Sequence changes in a nanobody directed against a cupin domain-containing protein

The target is a cupin domain-containing protein from Actinomycetes, possibly a single domain of it, with the sequence: MRIAPGEKVAEHDHPYSEEFIFLASGELRVDLDGEPVSLSAEQSLLVPRNVRHRLTNVGETEALAVFQLSPLAPRPELGHEDTEEGP

The starting binder is a nanobody (VHH), numbered sequentially and not by an antibody scheme: QVQLQESGGGLVQPGGSLRLSCAASGSVSRIHTMGWYRQDPGKGRELVALIDRGGNTRYAGSVKGRFTISRDNAKNTVYLEMSSLKPEDTAVYYCNAFVLRTPIIGRDFWGQGTQVTVSS

Here is the predicted structure of the unmutated complex.
Amino acid sequence: MRIAPGEKVAEHDHPYSEEFIFLASGELRVDLDGEPVSLSAEQSLLVPRNVRHRLTNVGETEALAVFQLSPLAPRPELGHEDTEEGP
Amino acid sequence: QVQLQESGGGLVQPGGSLRLSCAASGSVSRIHTMGWYRQDPGKGRELVALIDRGGNTRYAGSVKGRFTISRDNAKNTVYLEMSSLKPEDTAVYYCNAFVLRTPIIGRDFWGQGTQVTVSS
Repeated sequence: MRIAPGEKVAEHDHPYSEEFIFLASGELRVDLDGEPVSLSAEQSLLVPRNVRHRLTNVGETEALAVFQLSPLAPRPELGHEDTEEGP
Repeated sequence: QVQLQESGGGLVQPGGSLRLSCAASGSVSRIHTMGWYRQDPGKGRELVALIDRGGNTRYAGSVKGRFTISRDNAKNTVYLEMSSLKPEDTAVYYCNAFVLRTPIIGRDFWGQGTQVTVSS
């Protein structure tokens, strides 16, 4: 997934899965239930089930992030929920 | 490519009311959330209220019960009804829209701001 400078991945959570996030290049701010965490190139983050998260490209270059859900949701439509109404 | 135009700011006495409006134009079909932020000089922008496409709302604790956000999707317009205004509500109020590029990636757009001043 490629995220342009100033773009955001909308706040969401995963009711059935943990999410592994690896940042290949760039800089991200990750808000976990409203708490900011910095993610720099070659760092990774594990997001537990039901933890709301939003990603913001706070750098000046395109961010390249890799995402893996484990386990996969029982059905694809259950893999995440949009929570932009969150904290 | 979304343009936001605020209106409705002004000077009001403590305890008074104002209604802010923000009309969106341009590529409005991809707007996900709209809302209001406010800013004092020398400080960062503070969330006041958000509303999503489904009408779900979120408020800062300092304005709950006094402010109401609403959205007219046909007009691509968001409103902030402010009542029981206090001097600490004095700020520049900015309209915000979060516009999706993909189903989950987007960008914030901002209006130029409208001044609200609450003073005797």

All structures and effects on binding described here are computed predictions, not measurements, and may be mistaken.

The first variant makes the change N56->D in CDR2, replacing an amide with a carboxylate of similar size. The starting design, which serves as the reference, cannot be placed reliably on the target, so N56 has no assignable contacts. In a word, the predicted effect is neutral. D56 forms no persistent contact with the target, which may be why the added charge matters little, and the change is not kept.

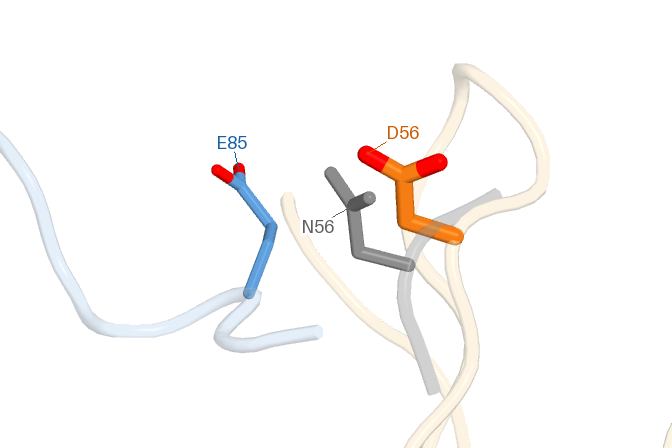
The change N56->D, with the old side chain in gray, the new one in orange and target residue E85 in blue. Only one of the repeated predictions is pictured each time, with dashes for its possible hydrogen bonds; the text goes by what most predictions agree on, which may be fewer bonds.

The change F98->W enlarges an aromatic residue of CDR3 whose partners are likewise undefined. When it is introduced, the complex is predicted to be weaker. The variant has no dependable binding mode either, so contacts cannot explain the preference for phenylalanine, which is retained.

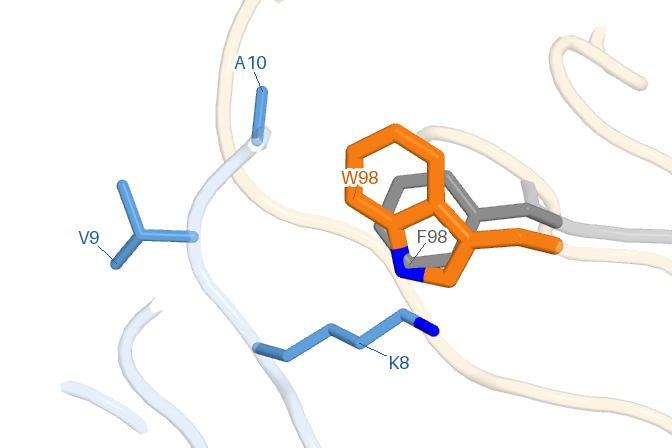
The change F98->W, shown with target residues K8, V9 and A10.

Further along CDR3, R107->E reverses the charge of an arginine with no established partner. Carrying this change, the binder is expected to attach less firmly. Its position on the target remains uncertain, so an electrostatic cause is only a conjecture. R107 stays.

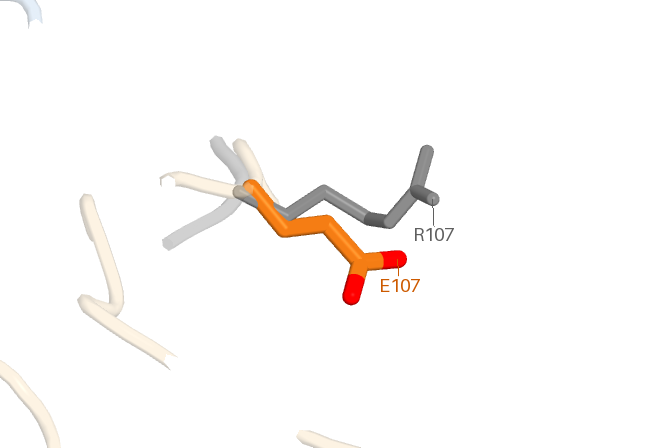
The change R107->E, with the old binder superimposed on the new pose and no target residue near enough to be drawn.

The change R101->N replaces another CDR3 arginine, also without assignable contacts, with a short neutral amide. The prediction is best summarized as worse. No reliable complex emerges to show whether length or charge is responsible, and the starting design remains the reference.

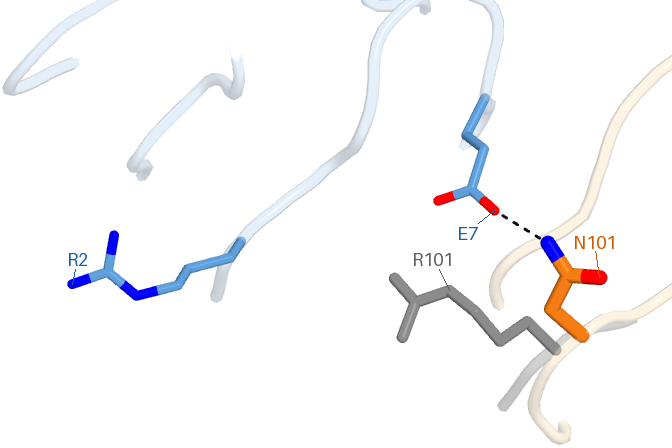
The change R101->N, shown with target residues R2 and E7.

With D108->E, a CDR3 aspartate whose contacts are unresolved keeps its charge and gains a methylene group. Once the glutamate is in place, the modelled complex is weaker. The placement is still too doubtful to suggest a reason, and the variant is set aside.

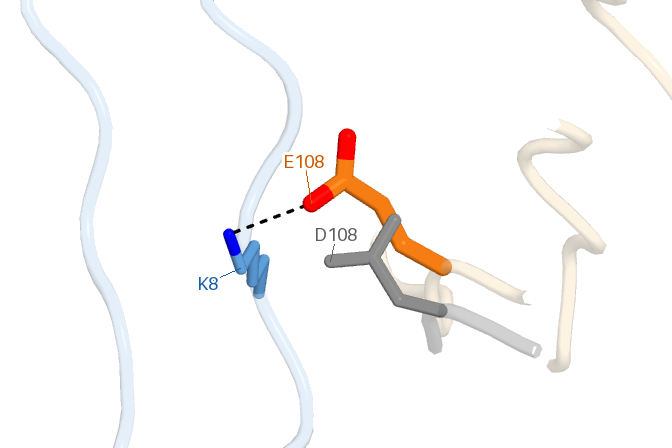
The change D108->E, shown with target residue K8.

The variant R58->I + I105->L + R107->N removes a positive charge from each of CDR2 and CDR3 and shifts the branch point of an aliphatic CDR3 side chain. None of the original residues has defined partners. With these changes, the binder is predicted to hold the target less firmly. It still lacks a credible binding mode, and the loss cannot be assigned to any one change. None is adopted.

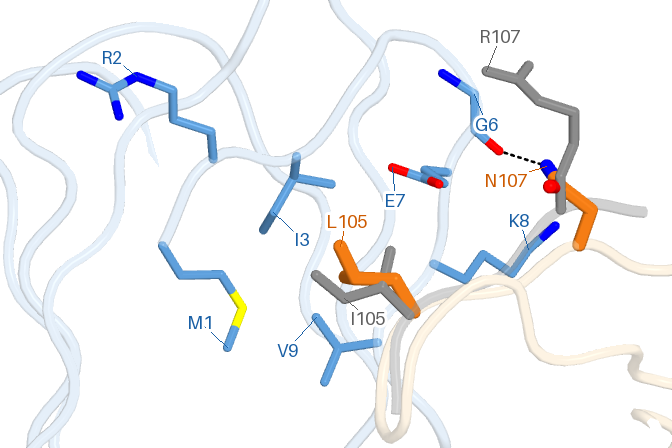
The changes I105->L + R107->N, shown with target residues M1 to I3 and G6 to V9.

In CDR1, T33->W substitutes a large indole for a small polar side chain with no assignable contacts. The computed outcome is, in a word, better. The binder now takes up a defined position, with W33 resting against target A10 and E84. These residues lie far apart in sequence, and the broad ring plausibly helps by spanning a surface that threonine cannot cover. This variant becomes the reference.

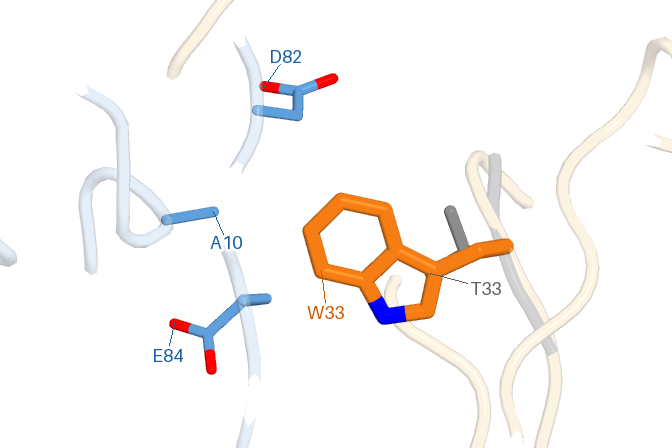
The change T33->W near target residues A10, D82 and E84, with the old binder superimposed on the new pose.

The next variant is V28->I + T57->A + D108->E. In the reference, V28 in CDR1 and T57 in CDR2 make no lasting contact, whereas D108 forms a salt bridge with target K8. When the changes are introduced together, the predicted complex is tighter. I28 and A57 also lack stable contacts, and E108 preserves the salt bridge.

Elsewhere, binder H32 now lies against target E84, while W33 gains a hydrogen bond to E84 and packing with target E85. Binder W33, L47 and I105 lose their contacts with target A10, E85 and I3, respectively. The gain may reflect closer seating of CDR1 on the target's acidic loop, but no single change can be credited, particularly as D108->E alone is unfavorable in the starting design. All three are carried forward.

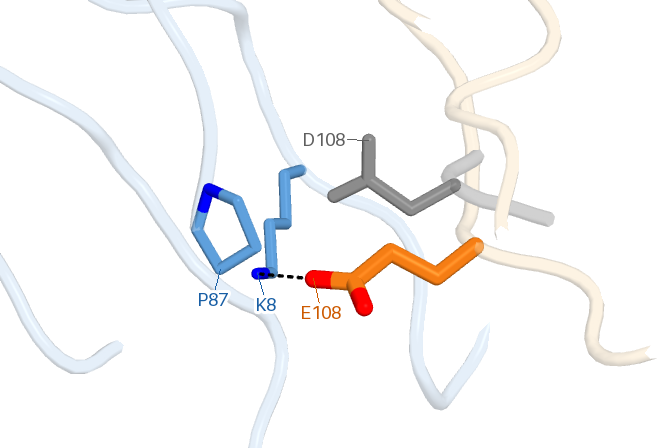
The change D108->E, shown with target residues K8 and P87.

The variant W33->L + R101->L + I104->N alters CDR1 and CDR3. W33 covers target E84 to P87 and hydrogen bonds to E84. R101 lies along target E7, forms a salt bridge with it and hydrogen bonds to the backbone of target R2. I104 touches target V9 and pairs its backbone with that of target A10. So altered, the binder is expected to attach far less firmly, and it loses its defined position. Leucine can supply neither the indole's hydrogen bond nor arginine's charge, and asparagine is a poor partner for valine, so any of the changes could contribute. The reference stands.

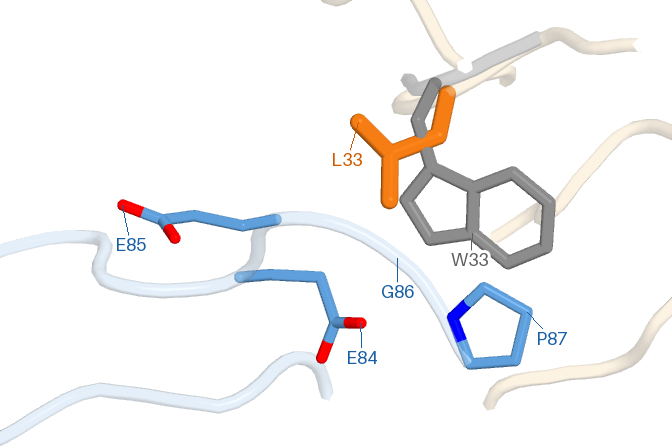
The change W33->L near target residues E84 to P87, with the variant superimposed on the reference pose.

The change R58->G removes a CDR2 side chain that hydrogen bonds to the backbone of target E85. Put briefly, the prediction is much worse, and the variant has no reliable placement. The arginine probably helps to tether the acidic loop, and glycine may additionally loosen the binder's own backbone. R58 is kept.

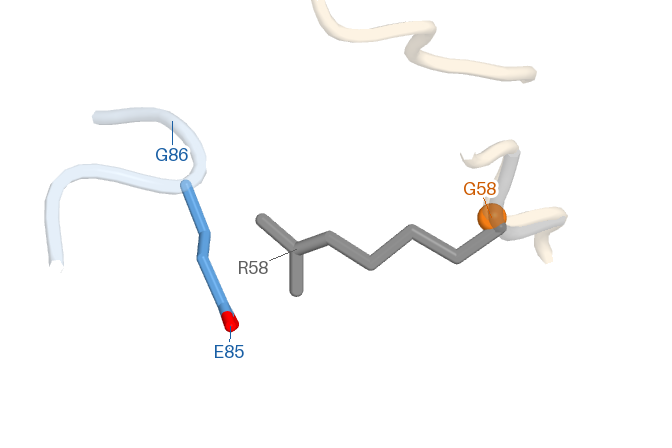
The change R58->G near target residues E85 and G86, with the variant superimposed on the reference pose.

The variant R101->D + I104->L + I105->P is confined to CDR3, where R101 engages target R2 and E7, I104 meets target V9 and A10, and I105 rests on target M1 and E7. With these changes in place, the computed complex is far weaker, and its contacts cannot be assigned. Aspartate would be repelled by target E7, and proline could distort the segment that pairs with the target strand, although the effects are not separated. The variant is discarded.

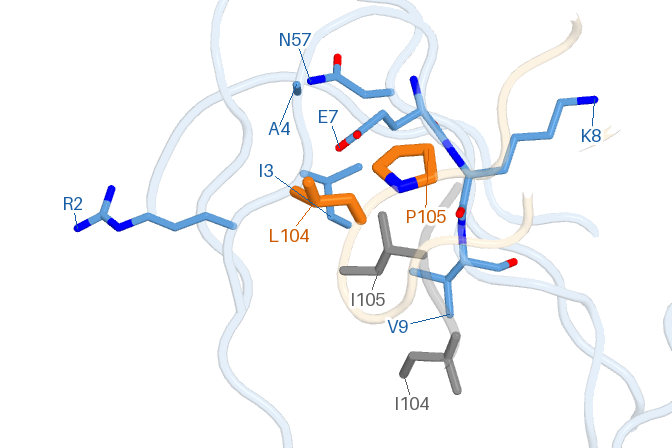
The changes I104->L + I105->P near target residues R2 to A4 and E7 to V9, with the variant superimposed on the reference pose.

The change L50->V shortens a CDR2 residue that only grazes target E85, G86 and P87. Carrying it, the binder is predicted to attach more firmly. V50 has only marginal contact with E85 and P87, but binder framework residue Y37 now packs against P87, while W33 gives up its packing with E85. The benefit thus appears indirect, with the smaller side chain perhaps letting the target proline settle against the tyrosine ring. This variant is the new reference.

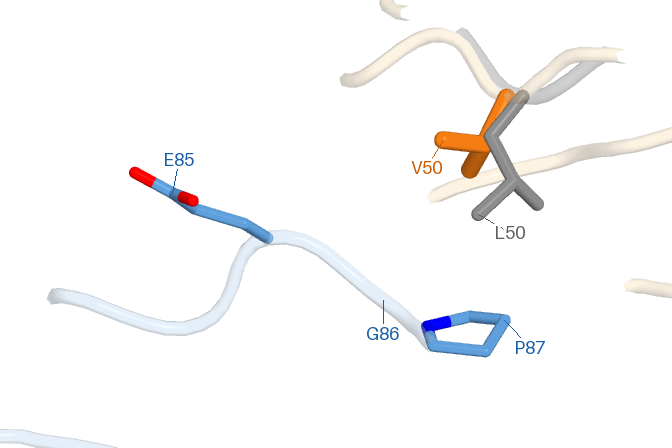
The change L50->V, shown with target residues E85, G86 and P87.

The change W33->T restores the starting residue at a position where tryptophan hydrogen bonds to target E84 and lies against E84, G86 and P87. In short, the predicted result is far worse. The binder can no longer be positioned with confidence. Because this change is made alone, it supports the inference that the indole anchors the target loop and that the other accumulated changes cannot compensate for its removal. W33 stays.

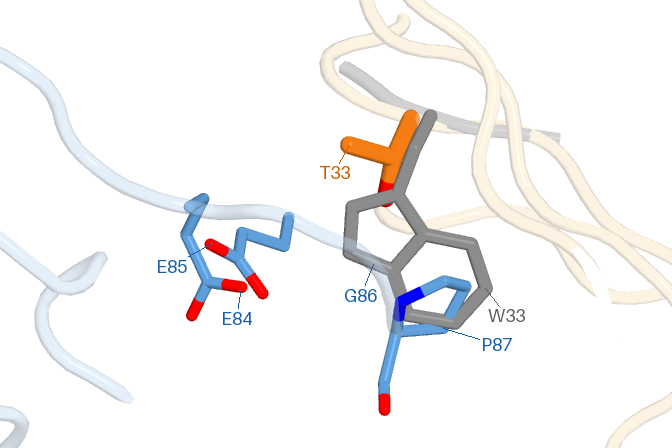
The change W33->T, shown with target residues E84 to P87.

The variant W33->Q + F98->M + R107->M replaces the same tryptophan along with two CDR3 residues. F98 contacts target K8, A10 and E84, and R107 lies against target E7 while hydrogen bonding to the backbone of target P5. When these changes are made, the modelled complex is much weaker and has no trustworthy geometry. Flexible chains probably substitute poorly for flat rings, and methionine cannot donate arginine's hydrogen bond, but the loss of W33 might suffice by itself. The reference is unchanged.

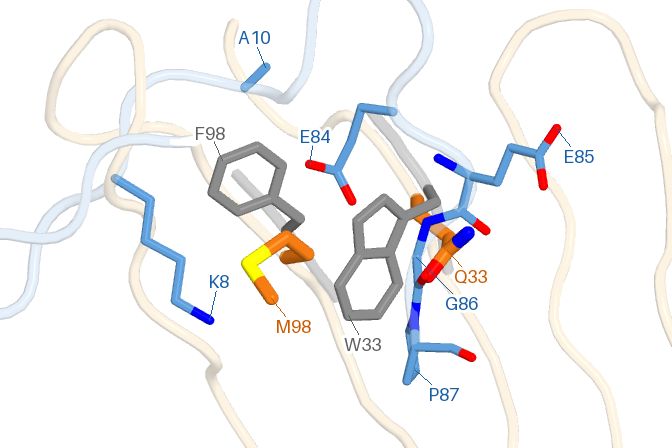
The changes W33->Q + F98->M near target residues K8, A10 and E84 to P87, with the variant superimposed on the reference pose.

In R58->P + I104->P + I105->L, the residues replaced are R58, bonded to the backbone of target E85, I104, which meets target V9 and A10, and I105, which touches target M1 and E7. Bearing this set, the binder is expected to hold far less firmly, and no clear binding mode remains. Proline lacks an amide hydrogen and constrains the chain, so it could disrupt backbone pairing at position 104 as well as removing the arginine's contact at position 58. The individual contributions are unknown, and none of the changes is kept.

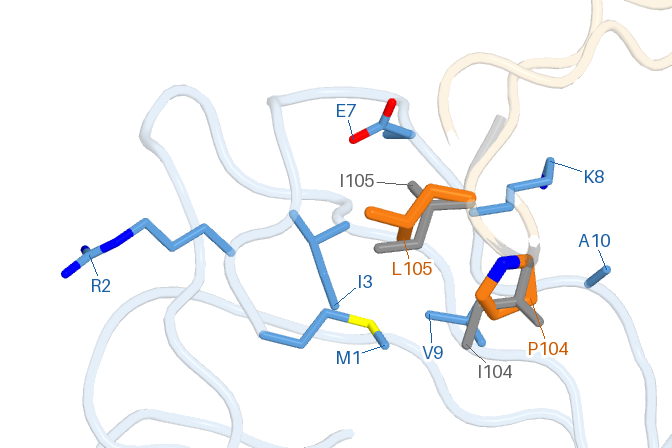
The changes I104->P + I105->L, shown with target residues M1 to I3 and E7 to A10.

The change G106->Y adds a bulky ring to a CDR3 residue whose backbone hydrogen bonds to that of target K8. The computed verdict is much worse, with no dependable placement for the variant. Glycine probably permits a close approach or a backbone conformation that a side chain would hinder, and it is retained.

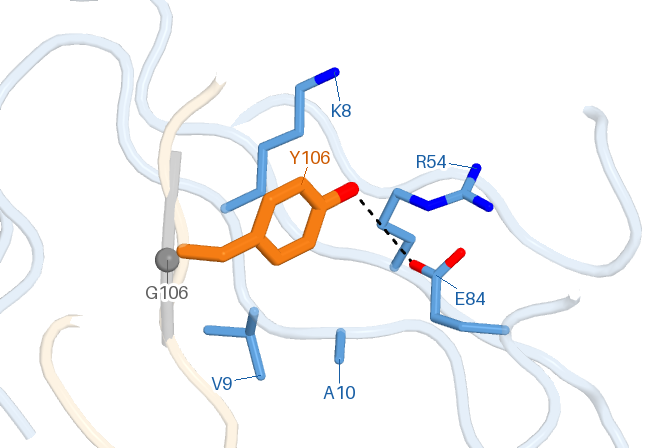
The change G106->Y, shown with target residues K8, V9, A10, R54 and E84.

The variant R101->I + I104->L + G106->A changes the arginine that engages target R2 and E7, together with the residues whose backbones pair with target A10 and K8. On introducing these changes, the predicted complex becomes far weaker, and its contacts are unresolved. Isoleucine cannot form the salt bridge, and even a methyl group may be unwelcome at position 106, though this combination does not establish that. The variant is not pursued.

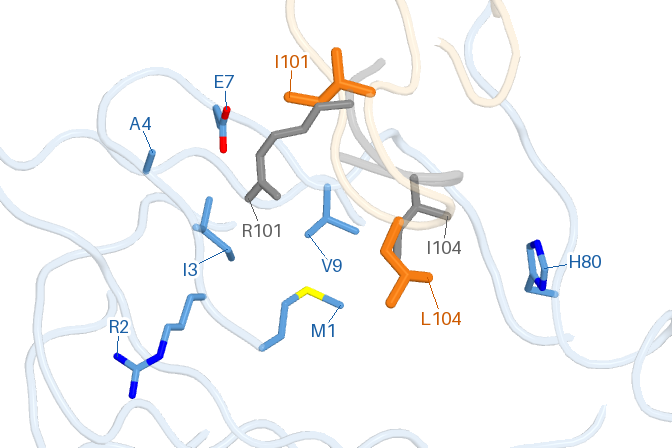
The changes R101->I + I104->L, shown with target residues M1 to A4, E7, V9 and H80.

With R58->N, a shorter neutral side chain replaces the arginine that reaches the backbone of target E85. Carrying this change, the binder is predicted to attach less firmly. It keeps a defined position, and W33 regains packing with target E85, but N58 makes no consistent contact. Asparagine seems too short to preserve the hydrogen bond, while perhaps disturbing the binder less than glycine does. R58 remains in the reference.

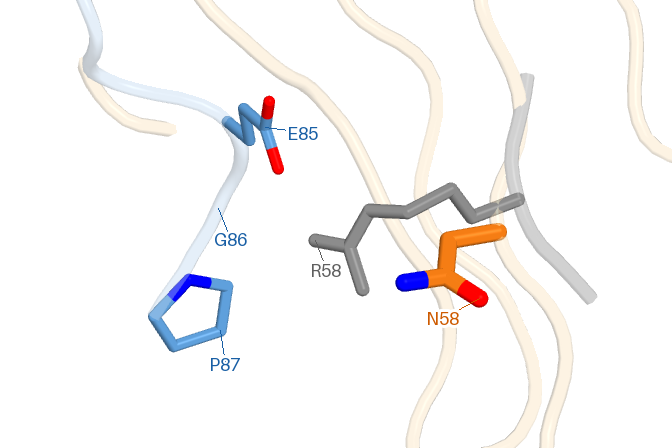
The change R58->N, shown with target residues E85, G86 and P87.

The change R101->N is now made in a background where the arginine has identifiable partners, the side chain of target E7 and the backbone of target R2. Summed up, the prediction is far worse, and the binder loses its reliable placement. Asparagine is polar but lacks both the reach and the positive charge of arginine, a likely explanation that also fits the variants carrying leucine, aspartate or isoleucine here. The change is rejected.

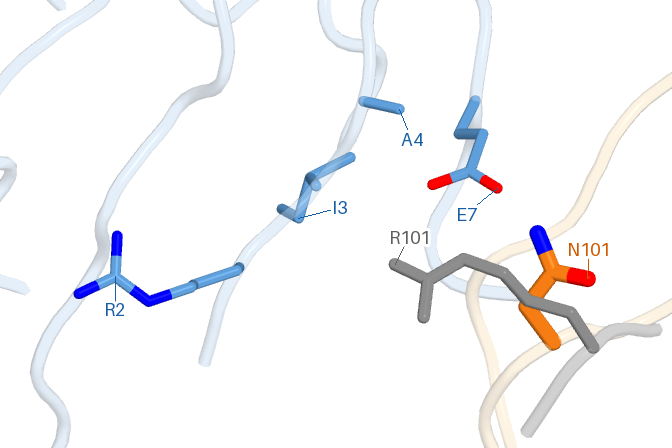
The change R101->N near target residues R2, I3, A4 and E7, with the variant superimposed on the reference pose.

The best design overall carries V28->I + T33->W + L50->V + T57->A + D108->E. It is predicted to bind far better than the starting design, although its interface is modelled with only moderate confidence. Its sequence is: QVQLQESGGGLVQPGGSLRLSCAASGSISRIHWMGWYRQDPGKGRELVAVIDRGGNARYAGSVKGRFTISRDNAKNTVYLEMSSLKPEDTAVYYCNAFVLRTPIIGREFWGQGTQVTVSS

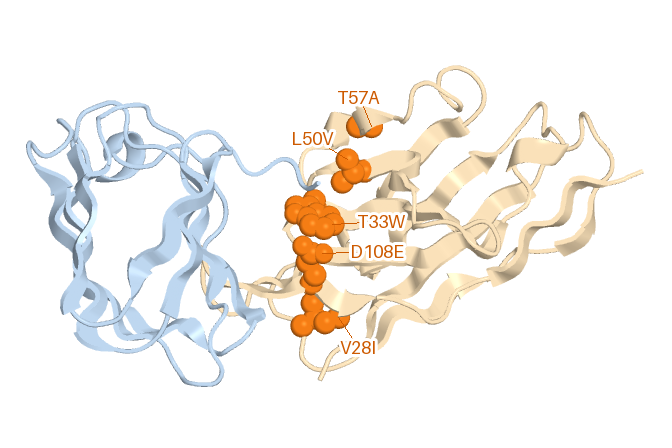
The whole final complex, with the target in pale blue, the binder in pale orange and the side chains that differ from the start as orange spheres.

The predictions favor a binder that holds both the target's N-terminal strands and its acidic C-terminal loop. CDR3 serves the strands, with the backbones of I104 and G106 pairing with target A10 and K8, and the aliphatic side chains of I104 and I105 meeting target V9, M1 and E7. The surrounding charges are complementary: binder R101 and R107 lie against target E7 and reach the target backbone, while E108 pairs with target K8. Phenylalanine at position 98 touches both regions.

At the acidic loop, the predictions favor tryptophan at binder position 33, a broad ring that also donates a hydrogen bond to target E84. It is supported by H32 against target D82 and E84, a long arginine at position 58 reaching the backbone of target E85, and Y37 against target P87, apparently helped by the smaller valine at position 50.

Single changes argue most clearly against shrinking W33, shortening R58 or R101, and adding bulk at G106. Tryptophan at position 98 and glutamate at position 107 are disfavored in the starting design. Prolines at positions 58, 104 and 105 also appear best avoided, although that prediction rests only on combined changes.